# Notebook: a nanobody against a MarR family transcriptional regulator

The target is a DNA-binding MarR family transcriptional regulator from Hyphomicrobiales, and the chain used here may be only one domain of it. MarR proteins are bacterial regulators that control transcription by binding DNA.

Target sequence: MSHPCFCILLRQAARKTSSVYDNALAPLGINVAQFSTLRKIRRAGSISLTELAHLSELDRSTMGRNVKVLQRMGLIEPAVSDDHRETSVTLTAEGRDLVERGGPLWDQAQEEIEAKLGEDGVEQLQSLLRSLD

The site combines helical and loop surface. One part, around A26, P27, L28, G29, I30 and N31, is mostly nonpolar. A second, around V69, R72, M73, G74 and L75, sets a positive charge beside greasy side chains. A third, around E94, D97, L98 and R101, carries charges of both signs. D22 and N23 add a polar edge.

The binder is a nanobody, a single antibody domain that mostly uses three loops, CDR1 to CDR3. Residues are numbered sequentially along each chain, not by an antibody scheme.

Starting binder sequence: EVQLVESGGGVVQPGGSLRLSCAASGSLLSNAVLAWYRQAPGKQRELVALIFPDGYTRSADSVKGRFTISRVNAKDTVYLQMNSLRPEDTALYYCYMNARIGSGYEEYWGQGTLVTVSS

The predicted pose of the binder on its target:
Amino acid sequence: MSHPCFCILLRQAARKTSSVYDNALAPLGINVAQFSTLRKIRRAGSISLTELAHLSELDRSTMGRNVKVLQRMGLIEPAVSDDHRETSVTLTAEGRDLVERGGPLWDQAQEEIEAKLGEDGVEQLQSLLRSLD
Amino acid sequence: EVQLVESGGGVVQPGGSLRLSCAASGSLLSNAVLAWYRQAPGKQRELVALIFPDGYTRSADSVKGRFTISRVNAKDTVYLQMNSLRPEDTALYYCYMNARIGSGYEEYWGQGTLVTVSS
Repeated sequence: MSHPCFCILLRQAARKTSSVYDNALAPLGINVAQFSTLRKIRRAGSISLTELAHLSELDRSTMGRNVKVLQRMGLIEPAVSDDHRETSVTLTAEGRDLVERGGPLWDQAQEEIEAKLGEDGVEQLQSLLRSLD
Repeated sequence: EVQLVESGGGVVQPGGSLRLSCAASGSLLSNAVLAWYRQAPGKQRELVALIFPDGYTRSADSVKGRFTISRVNAKDTVYLQMNSLRPEDTALYYCYMNARIGSGYEEYWGQGTLVTVSS
């Protein structure tokens, strides 16, 4: 039998796994991509949009739009910057609190994925991704 | 099409109270972040209060203790109870929703309801 298109197959895998996380995070009103962005900001303390886009493998304009949504939800705010040519952001108190509340929900999703894949499946997934480098 | 419809604005004397309502179509509130924003003449739009799906709320310092946001998901409605109103609370008040649509989130704004606090 011929293989399905590998791009389509991988996109299906991404949709299935993201759905697990997004459902777990629904009590917070955000998806896993947004939660991941907030965690990157927390780890950095304060970070430019350029660096945040780089870490997220997104272009600067896409990150700018994503950041504005998070600002409108009260989760991030502009940070004091020594370079007026770059916009930097930091978490609000509400954003830090949301990341804390999200930890257990994210852990639930991790456990669900681990259970679905099994120990060998988790190892194989990481190996496959390295092979596509 | 998703619409947000505000109501409850009006003219009130200082020290008075108003209750704003925002009705959302489509039963989207259960997993939505909801907020009230306001814009006074000559000023930028500012956040007044937020409520998250898990019930966590936040209010701006300028209204803390006087304004309370709440939601009733069964009615697809978010409320802003405004007490001890002051002239500086005069503004156009907007309902905001960030709601889950399929696998993503979409933002919605109402057209606003005017609150005037005058003696």

In the starting model, binder P53 and D54 in CDR2 sit against the target's P27, and D54 also forms a salt bridge with target R101. Binder L50 and F52 cover target M73, L75 and L98, while R58 pairs with target E94. In CDR3, binder Y105 lies on target G29, I30 and N31, and E107 pairs with target R72.

Everything below, structures and outcomes alike, is computed by a structure prediction model and has not been tested in the laboratory. Whether any of these designs really binds is unknown.

Each mutant is compared with the parent sequence, meaning the best design so far.

## 1. L50F/F52Y

This mutant swaps two neighboring CDR2 side chains and is a much poorer predicted binder, so the parent sequence stays. In the parent, binder L50 packs against the target's M73, and F52 against target L75 and L98. With both substitutions the model no longer places the nanobody reliably. The larger ring at 50 may crowd the space beside M73, but the pair does not show which change matters.

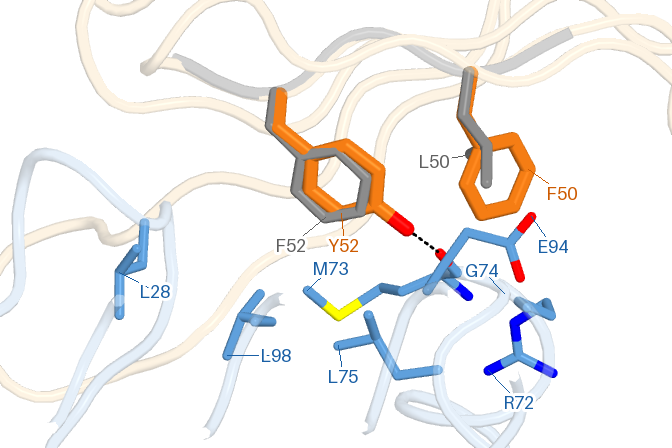
Close-up of L50F and F52Y near target residues M73, L75 and L98, with the old side chains in gray, the new ones in orange and the target's residues in blue. Each close-up shows one of several predicted models, with close polar atoms joined by dashes; the discussion ignores those that don't recur across predictions.

## 2. L50Y/F52Y

Here F52Y returns, now with tyrosine at 50. The mutant is again a much poorer predicted binder, and the parent sequence is kept. Binder L50 and F52 start from the same contacts with target M73, L75 and L98, and once more no dependable arrangement emerges. Tyrosine is also much bulkier than leucine, so crowding at 50 remains a possible reason, still not separated from the change at 52.

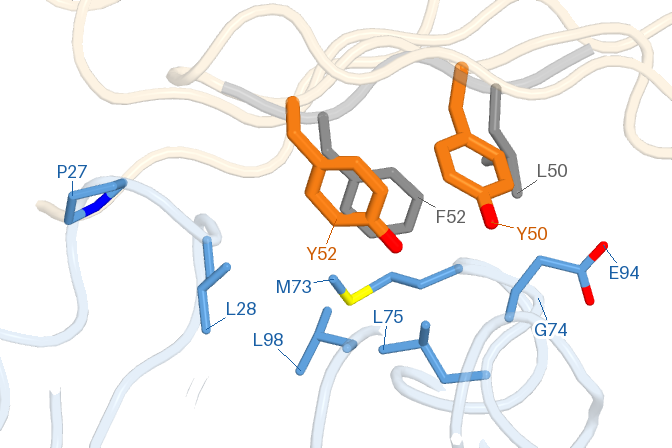
Close-up of L50Y and F52Y near target residues M73, L75 and L98.

## 3. R100Y/Y105H

These two CDR3 substitutions together give a poorer predicted binder, and the parent sequence stands. Binder R100 packs on the target's D22 and hydrogen-bonds to N23; Y100 keeps the first contact and loses the second. Binder Y105 rests on target G29, I30 and N31 and hydrogen-bonds to the backbone of I30, whereas H105 only grazes target Q34. Binder E107 also lets go of target V69. The smaller, more polar histidine probably suits this nonpolar patch less well, though the pair leaves each share unknown.

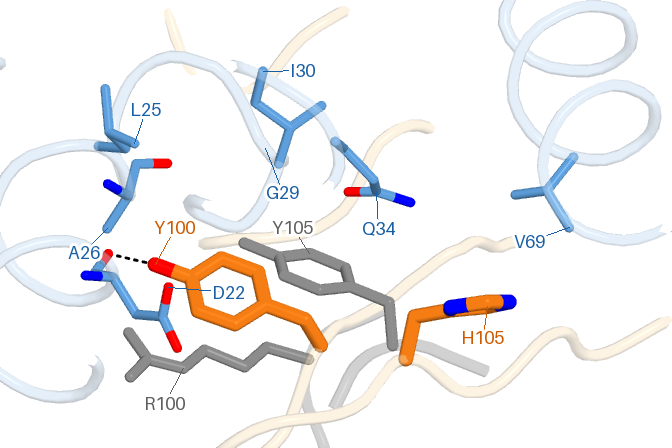
Close-up of R100Y and Y105H near target residues D22, G29, I30 and Q34.

## 4. Y96H

The single CDR3 substitution Y96H is predicted to be very harmful, and it is not carried forward. In the parent sequence, binder Y96 packs against the target's R72. With histidine the predicted complex loses its definition, so no replacement contact can be read. One inference is that the smaller ring covers the arginine less well.

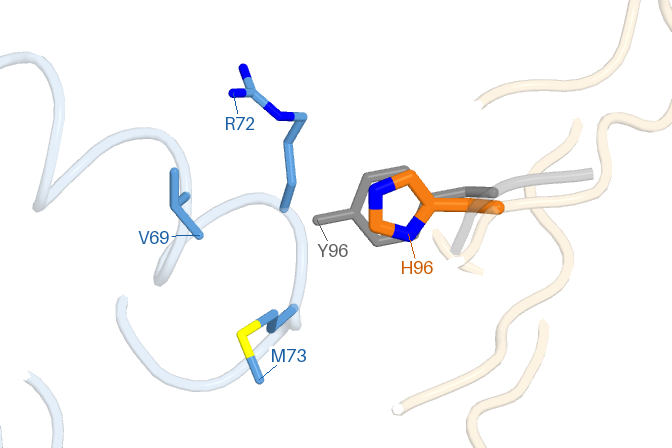
Close-up of Y96H near target residues V69, R72 and M73.

## 5. Y96E

At the same position, glutamate also makes a much poorer predicted binder, leaving the parent sequence in place. A negative charge facing the target's R72 might look attractive on paper, yet the model finds no trustworthy pose. Taken with Y96H, this suggests that tyrosine's large aromatic ring matters more here than an added charge.

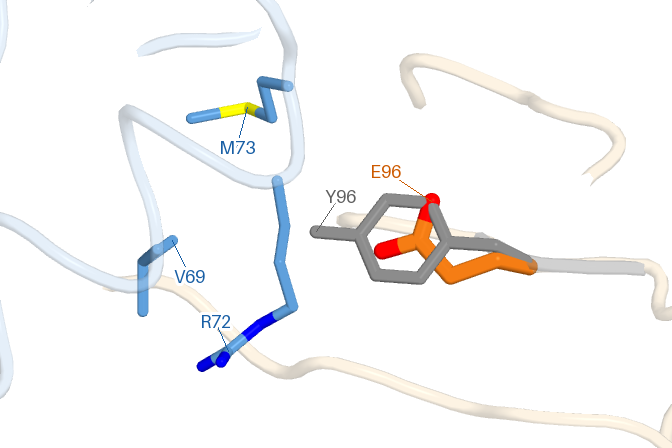
Close-up of Y96E near target residues V69, R72 and M73, with the mutant laid onto the earlier design's pose.

## 6. E107S

E107S, late in CDR3, is predicted to be very harmful, and the parent sequence is retained. Binder E107 packs on the target's V69 and R72 and forms a salt bridge with R72. Serine is short and uncharged, so it cannot make that salt bridge. Its loss is a likely reason that the modeled complex becomes uncertain.

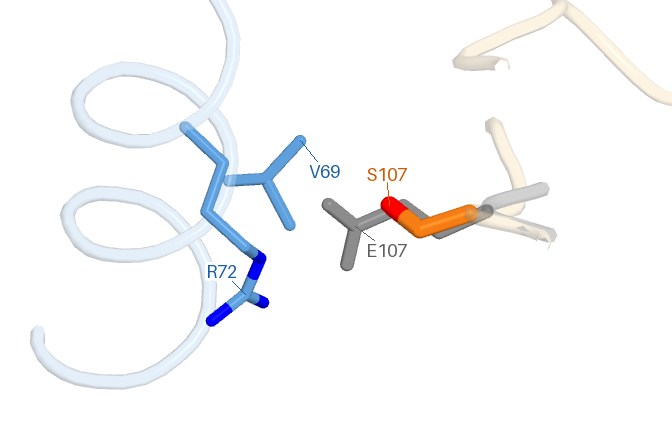
Close-up of E107S near target residues V69 and R72, with the mutant laid onto the earlier design's pose.

## 7. L50Y/E107Q

This mutant joins a CDR2 substitution to a CDR3 one and is a much poorer predicted binder; neither change is kept. Binder L50 had packed on the target's M73, and E107 had paired with target R72. Glutamine is close to glutamate in size but has no charge, so the salt bridge is unavailable. That fits the E107S result, although L50Y may contribute too, and the pose is too uncertain to tell.

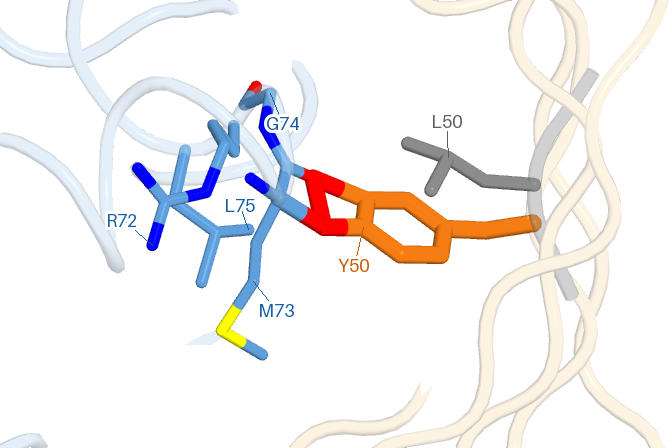
Close-up of L50Y near target residues R72, M73 and L75.

## 8. P53K/R100L

Together, P53K in CDR2 and R100L in CDR3 are predicted to be very harmful, so the parent sequence continues. Binder P53 had packed on the target's P27, L28 and G29, a nonpolar patch where a charged lysine is a doubtful match. Binder R100 had touched target D22 and hydrogen-bonded to N23, and leucine cannot replace that polar contact. The model gives no firm pose, and the two effects cannot be separated.

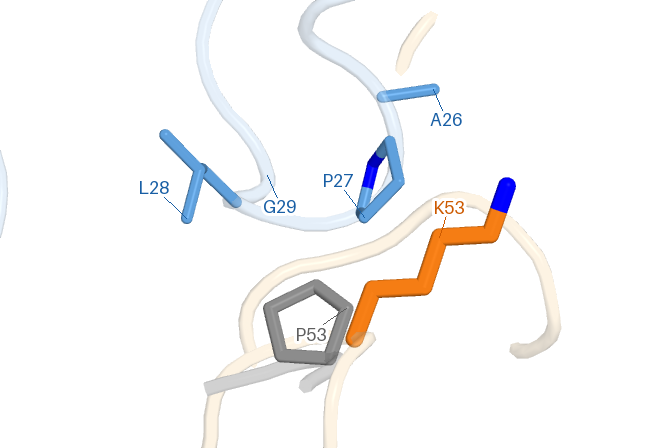
Close-up of P53K near target residues A26, P27, L28 and G29.

## 9. D54F

D54F gives a poorer predicted binder and is not adopted. In the parent sequence, binder D54 forms a salt bridge with the target's R101, packs on P27 and shares a backbone-to-backbone hydrogen bond with it. F54 packs on target L28 and R101 instead. A few contacts appear elsewhere, including binder R58 with the backbone of target G74, but Y56 leaves R101 and E107 no longer packs on R72. The missing negative charge opposite R101 is the simplest explanation.

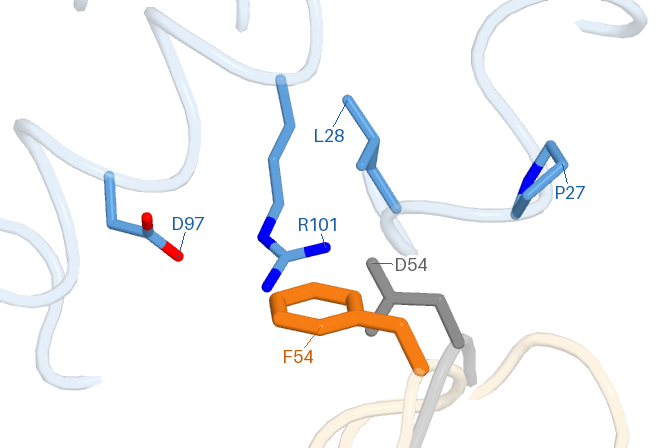
Close-up of D54F near target residues P27, L28 and R101.

## 10. Y56H

Y56H in CDR2 is a better predicted binder, and it becomes part of the parent sequence. Binder Y56 packs on the target's E94, D97 and R101, while H56 keeps only R101. Fewer contacts would not suggest a gain, so the contacts leave this improvement unexplained.

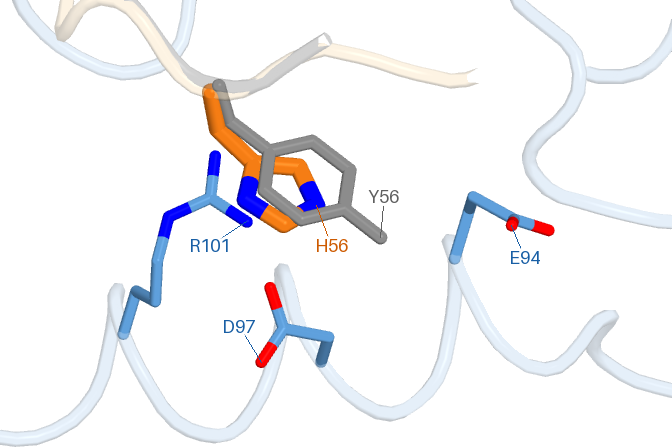
Close-up of Y56H near target residues E94, D97 and R101.

## 11. L50P/N98L

Made on the parent sequence carrying H56, this mutant pairs a CDR2 substitution with a CDR3 one. Together they are predicted to be harmless, with no clear change, and the parent sequence stays. P50 has only a faint contact with the target's M73, where L50 had packed. L98 packs on target V69 and M73, while N98 had reached M73 alone; binder R100 loses its hydrogen bond to target N23. The added nonpolar contact may offset these losses.

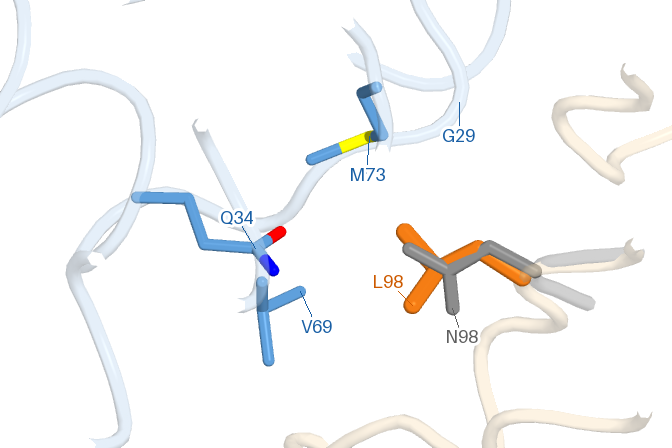
Close-up of N98L near target residues V69 and M73.

## 12. N31G/R58I

N31G in CDR1 and R58I in CDR2 together make a better predicted binder, and both are carried forward. Binder residue 31 lies at the margin either way, with G31 just reaching the target's A26 and G29. The larger change is at 58: R58 forms a salt bridge with target E94 and hydrogen-bonds to the backbone of G74, while I58 simply packs on both residues. Losing polar contacts does not account for a gain, and neither substitution can claim it alone.

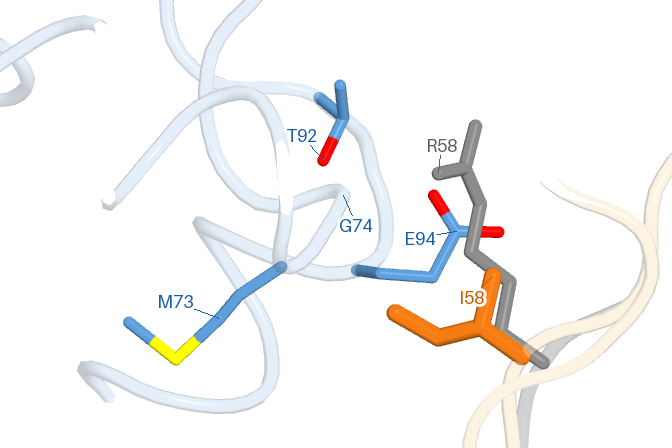
Close-up of R58I near target residues G74 and E94.

## 13. V33S/G104D

This mutant changes CDR1 and CDR3, is a better predicted binder, and passes both substitutions to the parent sequence. Binder V33 packs on the target's G29 and M73, whereas S33 makes only marginal contact with L28, G29 and M73. Binder residue 104 has no steady target contact before or after. The interface therefore gives no clear reason for the gain, and the credit stays shared.

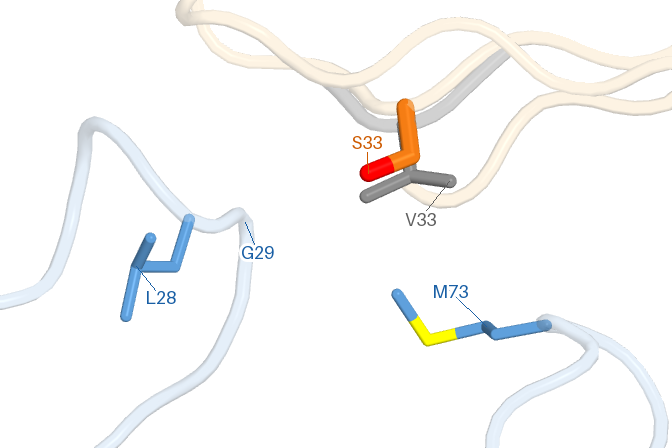
Close-up of V33S near target residues L28, G29 and M73.

## 14. Y105F

Y105F, which removes only a hydroxyl group, gives a poorer predicted binder, so Y105 remains. The listed contacts are identical: both rings pack on the target's G29, I30 and N31. The missing polar group is the obvious suspect, but the contacts do not show what it contributes.

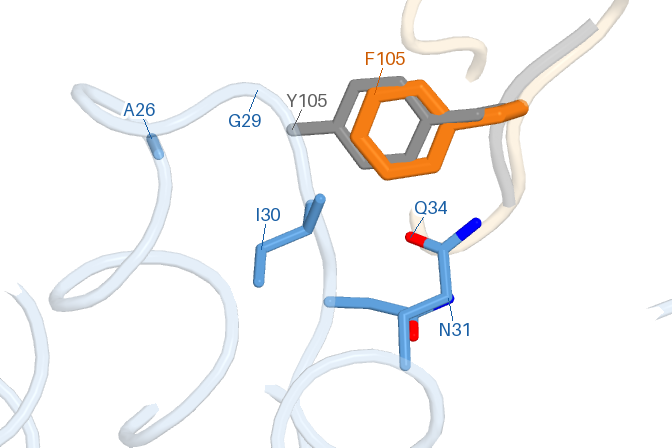
Close-up of Y105F near target residues G29, I30 and N31.

## 15. P53G

P53G is predicted to be very harmful, and the parent sequence keeps its proline. Binder P53 packs on the target's P27, L28 and G29. G53 has no side chain to do so, although its backbone hydrogen-bonds with the backbone of P27, and binder W109 newly packs on target R72. The lost nonpolar packing probably outweighs these additions.

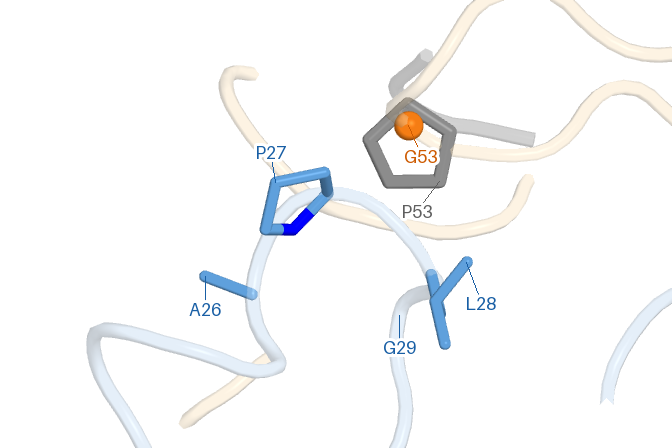
Close-up of P53G near target residues P27, L28 and G29.

## 16. F52Y

F52Y, now alone, is predicted to be harmless, with no clear gain, and the parent sequence is unchanged. Binder F52 packs on the target's L75 and L98. Y52 keeps L75, gives up L98 and hydrogen-bonds to the backbone of M73, while I58 stops packing on G74. The new polar contact may roughly balance the lost packing.

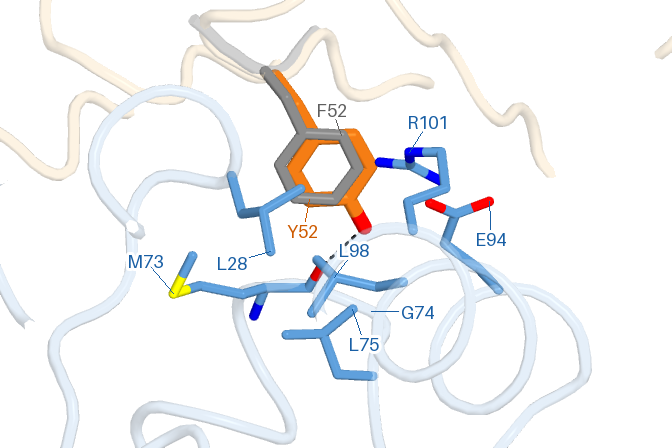
Close-up of F52Y near target residues M73, L75 and L98.

## The overall best design

The best design is the mutant from section 13. It carries N31G, V33S, Y56H, R58I and G104D, and it is a far better predicted binder than the starting sequence.

Final binder sequence: EVQLVESGGGVVQPGGSLRLSCAASGSLLSGASLAWYRQAPGKQRELVALIFPDGHTISADSVKGRFTISRVNAKDTVYLQMNSLRPEDTALYYCYMNARIGSDYEEYWGQGTLVTVSS

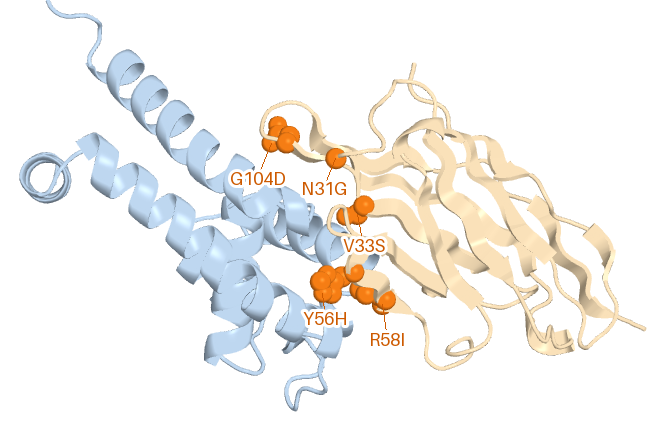
The whole final complex, with the target in pale blue, the binder in pale orange and the side chains that differ from the start as orange spheres.

## What this target wants from a binder

The predictions favor a compact, nonpolar residue at binder position 53, against the target's P27, L28 and G29: proline does well, and glycine does not. Beside it, they favor aspartate at 54, where a negative charge meets target R101.

Near target R72, they favor glutamate at 107 and tyrosine at 96. Serine at 107 fails alone, glutamine there fails only alongside L50Y, and neither histidine nor glutamate replaces Y96. At 105, tyrosine is preferred over phenylalanine on the G29 to N31 patch, and histidine also does poorly, though only tested with R100Y.

Position 52 accepts phenylalanine or tyrosine in the later design. At 50, leucine is the safe choice beside target M73; mutants with a large aromatic there do badly, but always with a second substitution. Arginine at 100 suits target D22 and N23, yet its replacements were never tested alone.

Histidine at 56 is favored near target R101. Isoleucine at 58 and serine at 33 arrived in helpful pairs, so their own value is unsettled. These gains also came with fewer or weaker listed contacts, a reminder that counting contacts alone is a poor guide here.